Reading a Designed Binder on a Ribosomal Subunit Interface Protein

The surface to be covered here is the exposed edge of a beta sheet, with a helix running beside it. Lysines stud the sheet, greasy isoleucine and valine patches lie between them, and the helix offers a pair of arginines. The protein is a ribosomal subunit interface protein from the Bacteroidota/Chlorobiota group. The binder is a 72-residue miniprotein that lays its first strand along the target's edge strand and rests its first helix across the sheet. Every structure and every binding outcome described here is a computer prediction, not a laboratory measurement.

Target sequence: MIELKLKNLKEVEDSYRNEVEQICEEKSAYFHELFKKYNKDLVLEIIFDHSSSTYKVSASINLKSKKIIVAEEGKDILTIVTKLLNEFKKTVKRRYELERKDYEYKRKR

Starting binder sequence: QPPARVIEVPLTKLDPEQEREAERLLHRAALGEDAEGAIRFFERYAEDTDDPEGRRNAEEAIREIRALRAAQ

Co-folded model of the target and the binder:
């Protein structure tokens, strides 16, 4: 089971807030399928920050082996959230595949 | 195009307040902000813990954060 937690979503302008939330929900569906049989409850946490004219966004997840954090910054919230989650997907998938291979190696000795 | 900022650290056993602080510091480090704060947090943890696995994991986290900083 994977839970999506969005923190400080109020940092996103009202006009974009619903679309940002939708992008996060849609991208989280990938992780629901990827970790469908994962033997640990997972939390995908996305944290928003906005100072001056720059958005700073980070995503994190605690797998069994590692905590993974990816961060992006930029002026266009829709662009950086999309970029963040695409990169997060790649990184999380890669770490999960390494985690699975390490487990299989140790089982074979 | 600048590379994405990525941190991958081993899990450490933290109480809820420590976990919140570590999370905040790691997110800041990933954004290129105050990597030293995250390093000091794990250094203090490594000094204070009596769990050898926790100490090793904290030391690995420090190495990861320093590597990220050096790549920036």
């Amino acid at each position: 089971m994977i839970e999506l937690k969005l923190k400080n979503l109020k940092e996103v302008e009202d006009s974009y807030r619903n679309e940002v939330e939708q992008i996060c929900e849609e991208k989280s569906a990938y992780f629901h399928e990827l970790f469908k049989k994962y033997n640990k409850d997972l939390v995908l946490e996305i944290i928003f920050d906005h100072s001056s004219s720059t958005y700073k966004v980070s995503a994190s997840i605690n797998l069994k082996s590692k905590k993974i954090i990816v961060a992006e910054e930029g002026k266009d919230i829709l662009t950086i959230v999309t970029k963040l989650l695409n990169e997060f997907k790649k990184t999380v998938k890669r770490r999960y595949e390494l985690e699975r291979k390490d487990y299989e190696y140790k089982r074979k000795r | 195009q600048p590379p994405a900022r990525v941190i991958e650290v081993p899990l450490t056993k933290l109480d809820p307040e420590q976990e919140r602080e570590a999370e905040r510091l790691l997110h800041r480090a990933a954004l290129g902000e105050d990597a030293e704060g995250a390093i000091r947090f794990f250094e203090r943890y490594a000094e204070d813990t009596d769990d050898p696995e926790g100490r090793r994991n904290a030391e690995e986290a420090i190495r990861e954060i320093r590597a990220l900083r050096a790549a920036q």

On the target, the edge strand runs through K66, K67, I68, I69, V70 and A71, neighboring strands supply E45, I47, K56, S58 and S60, and the helix carries E87, T91, R94 and R95. Each candidate below alters the best design so far, which at first is the starting binder. Try to answer each question before reading on.

Where does the candidate with R5->Y, E23->V and L26->Y land relative to the best design so far? Prediction: far below it, so the starting binder stays. On the binder's first strand, R5 pairs its backbone with the target's A71 and its charge with E73; Y5 keeps only the backbone bond. On the first helix, E23 has a hydrogen bond to S60 and a salt bridge to K67, although it sits near the like-charged E45. V23 merely grazes that area. Y26 still rests on K67 and I69, as L26 did. A likely reason is that neutral side chains cannot replace the lost charge pairs, but the three changes are not separated.

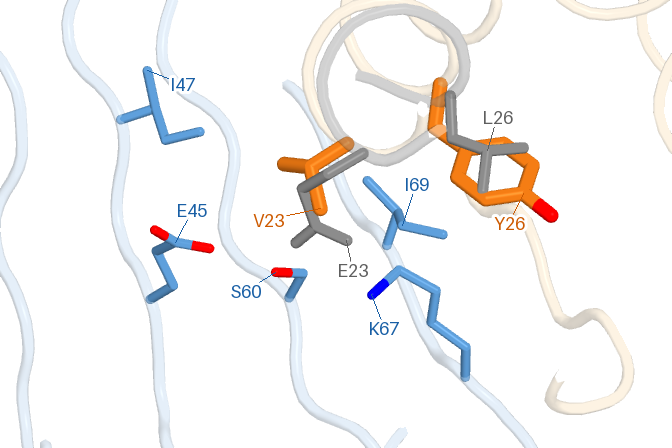
Binder changes E23->V and L26->Y near target residues E45, I47, S60, K67 and I69, with old side chains gray, new ones orange and target residues blue. The close-ups each come from a single predicted structure, whose polar contacts are dashed; the discussion ignores those that don't recur across predictions.

Would E8->A, V9->A and H27->Q together leave the binder holding the target any differently? Prediction: yes, much more weakly, and the changes are dropped. E8, on the first strand, lies against I68 and forms salt bridges with the target's R94 and R95; A8 has no charge to offer them. V9 loses both its backbone bond to K67 and its packing there. On the helix, Q27 still covers I47 and I69 but gives up H27's hydrogen bond to S58. Losing the charge at position 8 probably hurts, though the blame cannot be divided among the three.

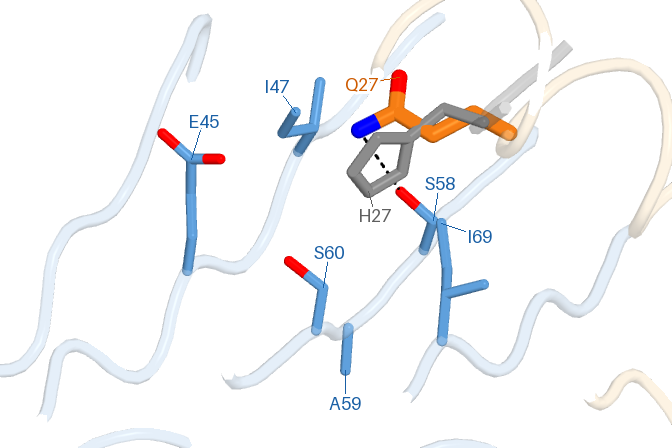
Binder change H27->Q beside target residues I47, S58 and I69.

Tell me if A30->G, a single change on the first helix, compromises binding. Prediction: yes, severely, so A30 stays. A30 makes only light contact with the target's I69 and A71, and G30 keeps just the touch on A71. Elsewhere, E8 loses its salt bridge to R94. These contacts seem too small to account for so large a predicted drop. One possible reason is that glycine, lacking a side chain, makes a helix more flexible.

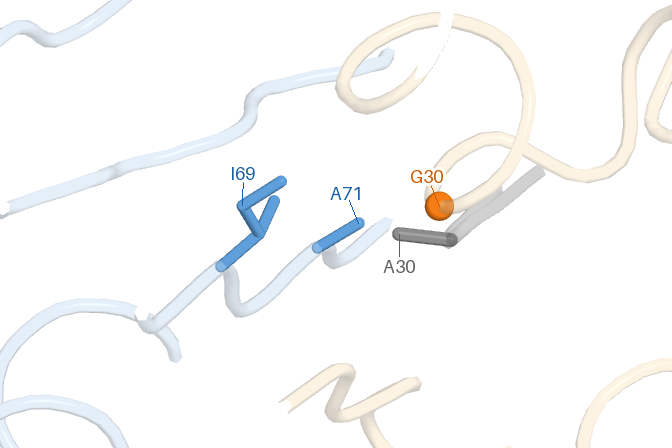
Binder change A30->G near target residues I69 and A71.

Does the combination of V6->I, V9->I and A35->D weaken or strengthen binding? Prediction: neither; it holds about level, and the changes are not carried forward. Both strand positions keep their roles: I6 covers the target's V70 as V6 did, and I9 retains the backbone bond to K67 and the packing on it. D35, on the second helix, has no steady contact with the target, and neither did A35. The likely reason for the steadiness is that isoleucine is as greasy as valine and only slightly larger.

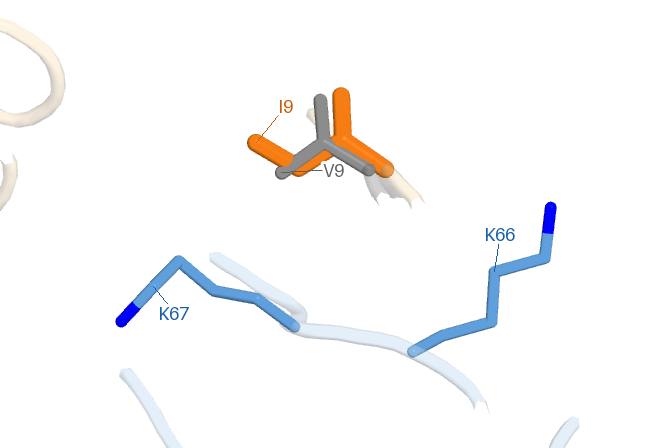
Binder change V9->I next to target residues K66 and K67.

Where does a candidate with E8->D, P10->R and E23->Y land? Prediction: far below the best design so far, which remains unchanged. The modelling finds no placement of this candidate worth trusting, so its new contacts cannot be read. What was at stake is clearer: E8's salt bridges to the target's R94 and R95, P10's light touch on S65 and K66, and E23's links to S60 and K67. Aspartate keeps the negative charge of glutamate but is shorter, while R10 brings positive charge toward a lysine-rich stretch, which may be unfavorable. Which change matters most is unknown.

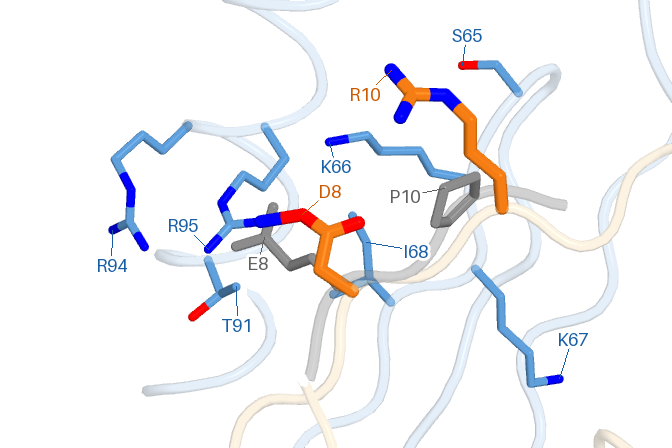
Binder changes E8->D and P10->R around target residues S65, K66, R94 and R95.

Would L31->R, near the end of the first helix, make the binder hold the target any differently? Prediction: yes, more strongly, and R31 is carried forward. L31 packs against the target's K56 and A71. R31 leaves A71, stays against K56, reaches V57 and S58, and adds a hydrogen bond to S58. Nearby, H27 gains contact with A59, while E33 loses its salt bridge to K56. The gain plausibly comes from a long, polar side chain suiting this partly polar patch better than a greasy one.

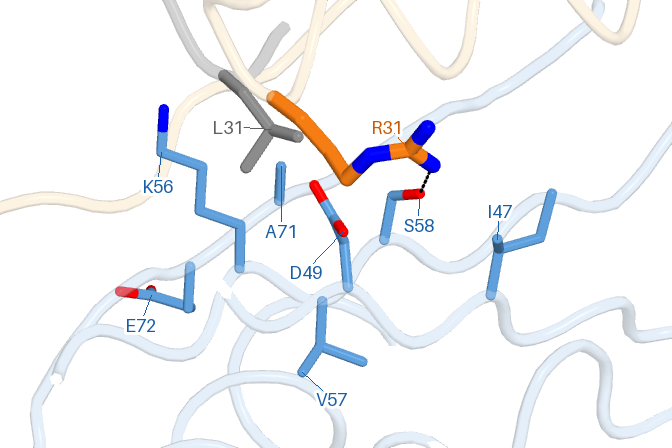
Binder change L31->R with target residues K56, V57, S58 and A71.

Tell me if E19->D, on the first helix, compromises binding. Prediction: no, binding stays essentially intact, but with no gain E19 is kept. Both side chains form a salt bridge with the target's K67. Aspartate is one carbon shorter than glutamate and carries the same charge, which probably explains why so little changes.

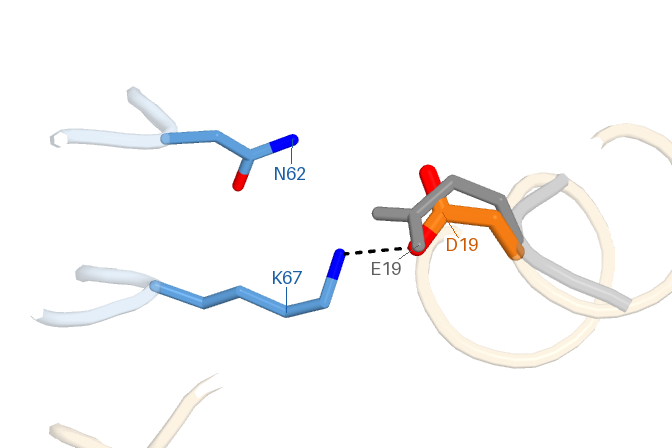
Binder change E19->D facing target residues N62 and K67.

Does I7->L, in the middle of the first strand, weaken or strengthen binding? Prediction: it strengthens it, and L7 joins the best design so far. Yet the contacts look the same before and after: a backbone hydrogen bond to the target's I69 and packing against that same residue. The two side chains are equally greasy and differ only in where they branch, so a subtler difference in fit is possible, but the listed contacts do not explain the gain.

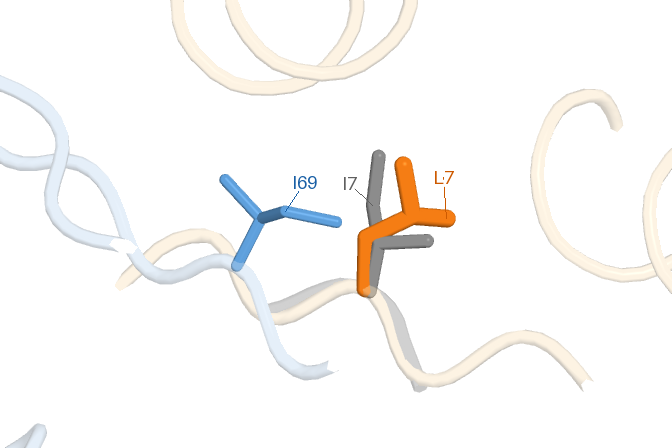
Binder change I7->L against target residue I69.

Where does the candidate carrying P10->E, L26->E and E33->Y land? Prediction: far below the best design so far, so none of the three is kept. This is puzzling at first, because each new residue finds a partner. E10 forms a salt bridge with the target's K66, E26 forms one with K67, and Y33 bonds to D49, where E33 had sat as a like charge. L11 also gains a backbone bond to S65. Against that, E23 loses its links to S60 and K67. One plausible cost is E26, which puts a charge against greasy I69 where leucine had been, but the trial does not isolate it.

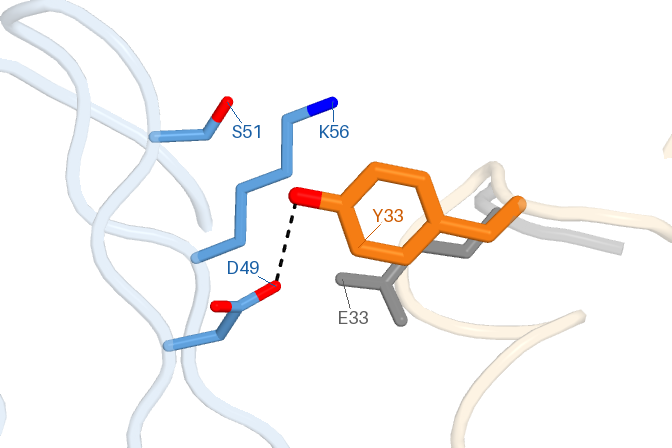
Binder change E33->Y near target residues D49 and K56.

Would P2->D, V6->L and E23->H together leave binding any different? Prediction: yes, much weaker, and the best design so far stands. D2 grazes the target's K83 just as P2 did. L6 only brushes V70, which V6 had covered properly. H23 has no steady contact, so E23's hydrogen bond to S60 and salt bridge to K67 are gone. Other contacts fade too: A4 with E87, V9 with K67, and H27 with A59. The loss of negative charge beside K67 is a reasonable suspect, though not a proven one.

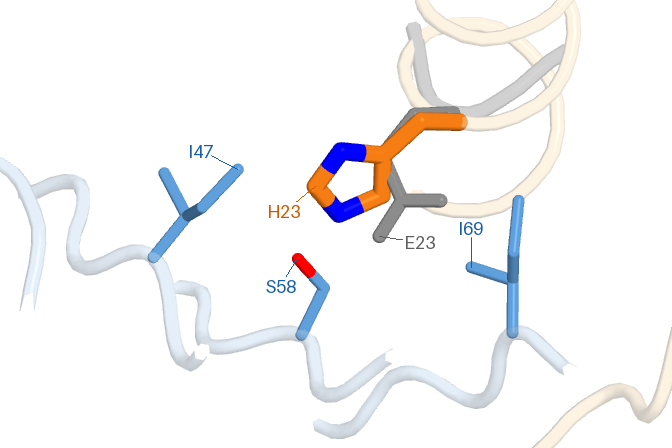
Binder change E23->H, with the old binder laid onto the new pose, near target residues I47, S58 and I69.

Tell me if L11->M, in the loop after the first strand, compromises binding. Prediction: no, it is about level, and L11 stays for now. L11 packs on the target's K64, K66 and K67, while M11 is left with K67 alone. Around it, E23 gains packing on K67 but loses its bond to S60, and V9 loses its packing on K67. Both side chains are flexible and greasy, which may be why the exchange costs so little.

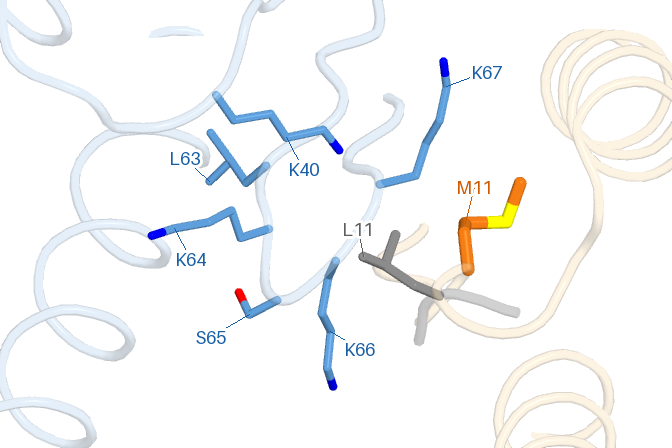
Binder change L11->M among target residues K64, S65, K66 and K67.

Does combining L7->N, E8->D and E19->Y weaken or strengthen binding? Prediction: it weakens it greatly, and all three changes are discarded. Here, too, the model gives no reliable placement, so only the old contacts can be discussed. L7 bonds through its backbone to the target's I69 and packs on it, E8 holds R94 and R95, and E19 reaches N62 and K67. A polar asparagine is a poor match for greasy I69, and tyrosine cannot supply E19's charge; either could contribute.

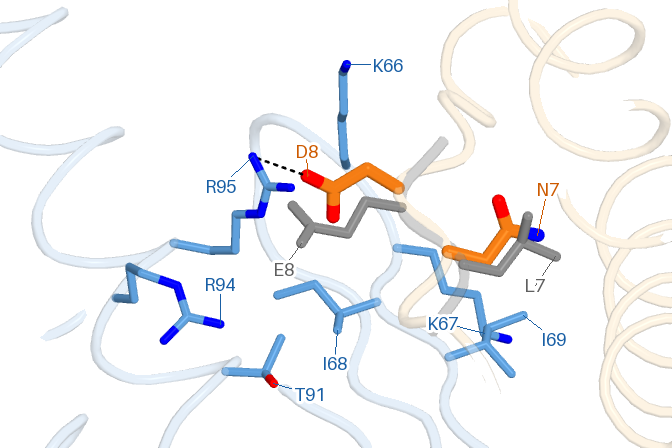
Binder changes L7->N and E8->D near target residues I69, R94 and R95.

Where does E19->D land when tried by itself on the design that now contains L7? Prediction: on par with the best design so far, so E19 remains. This time the contacts do change: E19 has a hydrogen bond to the target's N62 and a salt bridge to K67, and D19 holds neither steadily. That binding is still predicted to be level suggests these contacts at the helix's edge add little.

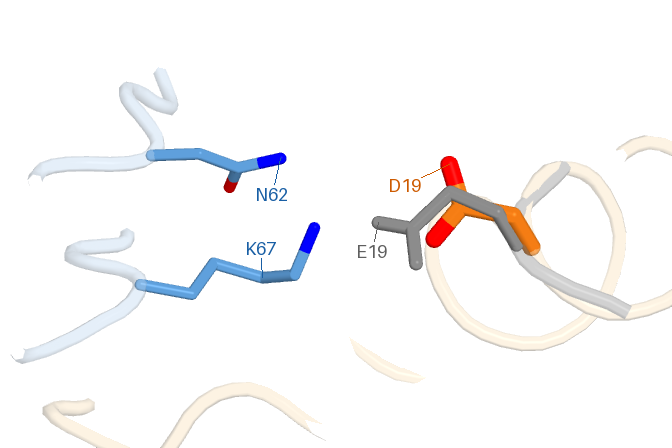
Binder change E19->D beside target residues N62 and K67.

Would R5->N, L7->H and E60->R change how the binder holds the target? Prediction: yes, it would hold far more weakly, and the changes are left out. N5 is well occupied: it keeps the backbone bond to the target's A71, adds a side-chain bond to that residue's backbone, and bonds to E72, but R5's salt bridge to E73 is gone. H7 keeps its backbone bond to I69 without packing on it. On the third helix, R60 has no steady contact, whereas E60 formed a salt bridge with K66. Replacing a negative charge with a positive one near a lysine probably works against binding, but the three effects remain tangled.

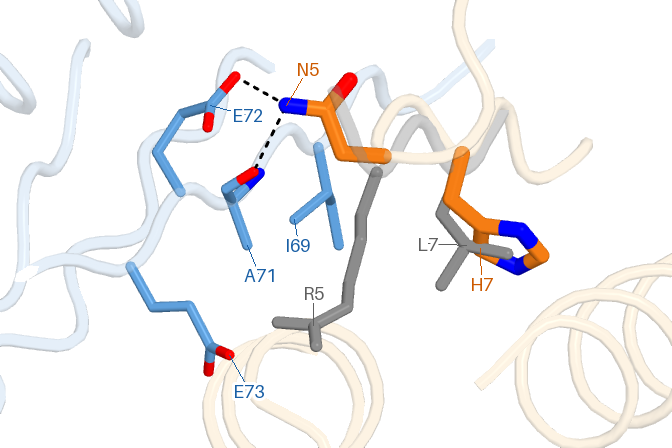
Binder changes R5->N and L7->H near target residues I69, A71, E72 and E73.

Tell me if L11->M, E23->D and E47->R, taken together, compromise binding. Prediction: they don't; they strengthen it, and all three are carried forward. M11 now makes a backbone bond to the target's S65 and packs on S65, K66 and K67. D23 keeps the salt bridge to K67, exchanges the bond to S60 for one to N62, and is no longer crowded by the like charge of E45. R47, on the second helix, has no steady contact, and neither did E47. Since L11->M alone was level, it does not explain the gain by itself; how the other two contribute is unresolved.

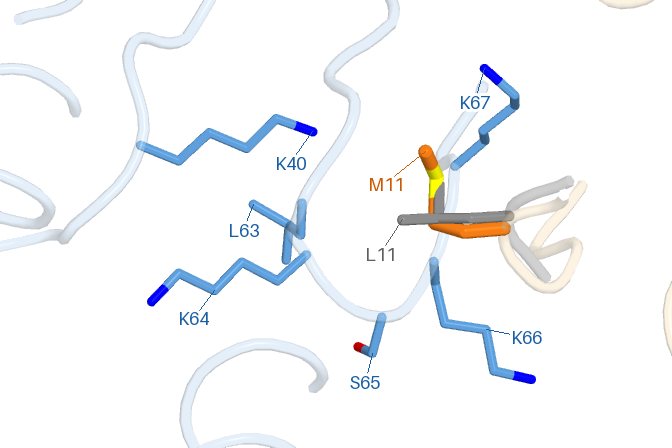
Binder change L11->M with target residues S65, K66 and K67.

Does the set V6->I, D48->E and A67->E weaken or strengthen binding? Prediction: neither; it is about the same, and the best design so far is left as it was. I6 covers the target's V70 just as V6 did. Positions 48 and 67, on the second and third helices, have no steady contact with the target before or after. Small changes in size or charge away from the interface would be expected to matter little.

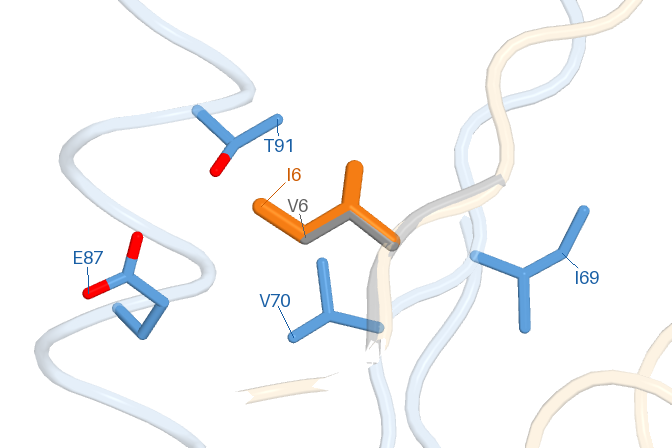
Binder change V6->I over target residue V70, with E87 and T91 nearby.

The overall best is therefore the design with L7, M11, D23, R31 and R47, predicted to bind far more strongly than the starting binder.

Final binder sequence: QPPARVLEVPMTKLDPEQEREADRLLHRAARGEDAEGAIRFFERYARDTDDPEGRRNAEEAIREIRALRAAQ

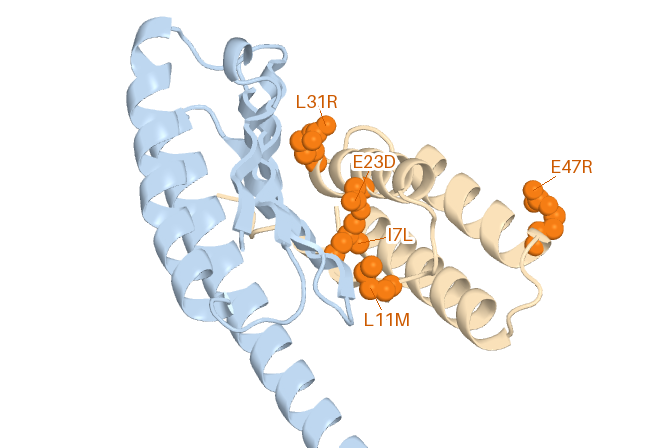
The whole final complex, with the target pale blue, the binder pale orange and the side chains that differ from the start shown as orange spheres.

What does this target want from a binder? The predictions favor a first strand that pairs its backbone with A71, I69 and K67 of the target while placing greasy side chains outward. Valine or isoleucine serves at positions 6 and 9, and leucine is the best choice tried at 7. Position 8 appears to want glutamate, facing R94 and R95: alanine and even aspartate appeared only in candidates that fell far behind, though always with other changes.

On the first helix, an acid at 23 suits K67, while valine, tyrosine and histidine there all came in losing groups. Position 19 tolerates either acid. Leucine at 26 and histidine at 27 are the safer choices, on evidence that is again mixed with other changes. Two lessons come from single changes and are firmer: keep alanine at 30 rather than glycine, and prefer arginine to leucine at 31, where it can bond to S58. In the loop, leucine or methionine works at 11.

The predictions also advise against charged residues at 10 and against giving up glutamate at 60, although neither was tested alone. Finally, new contacts are not enough in themselves: a candidate can gain salt bridges and hydrogen bonds and still be predicted to bind far more weakly.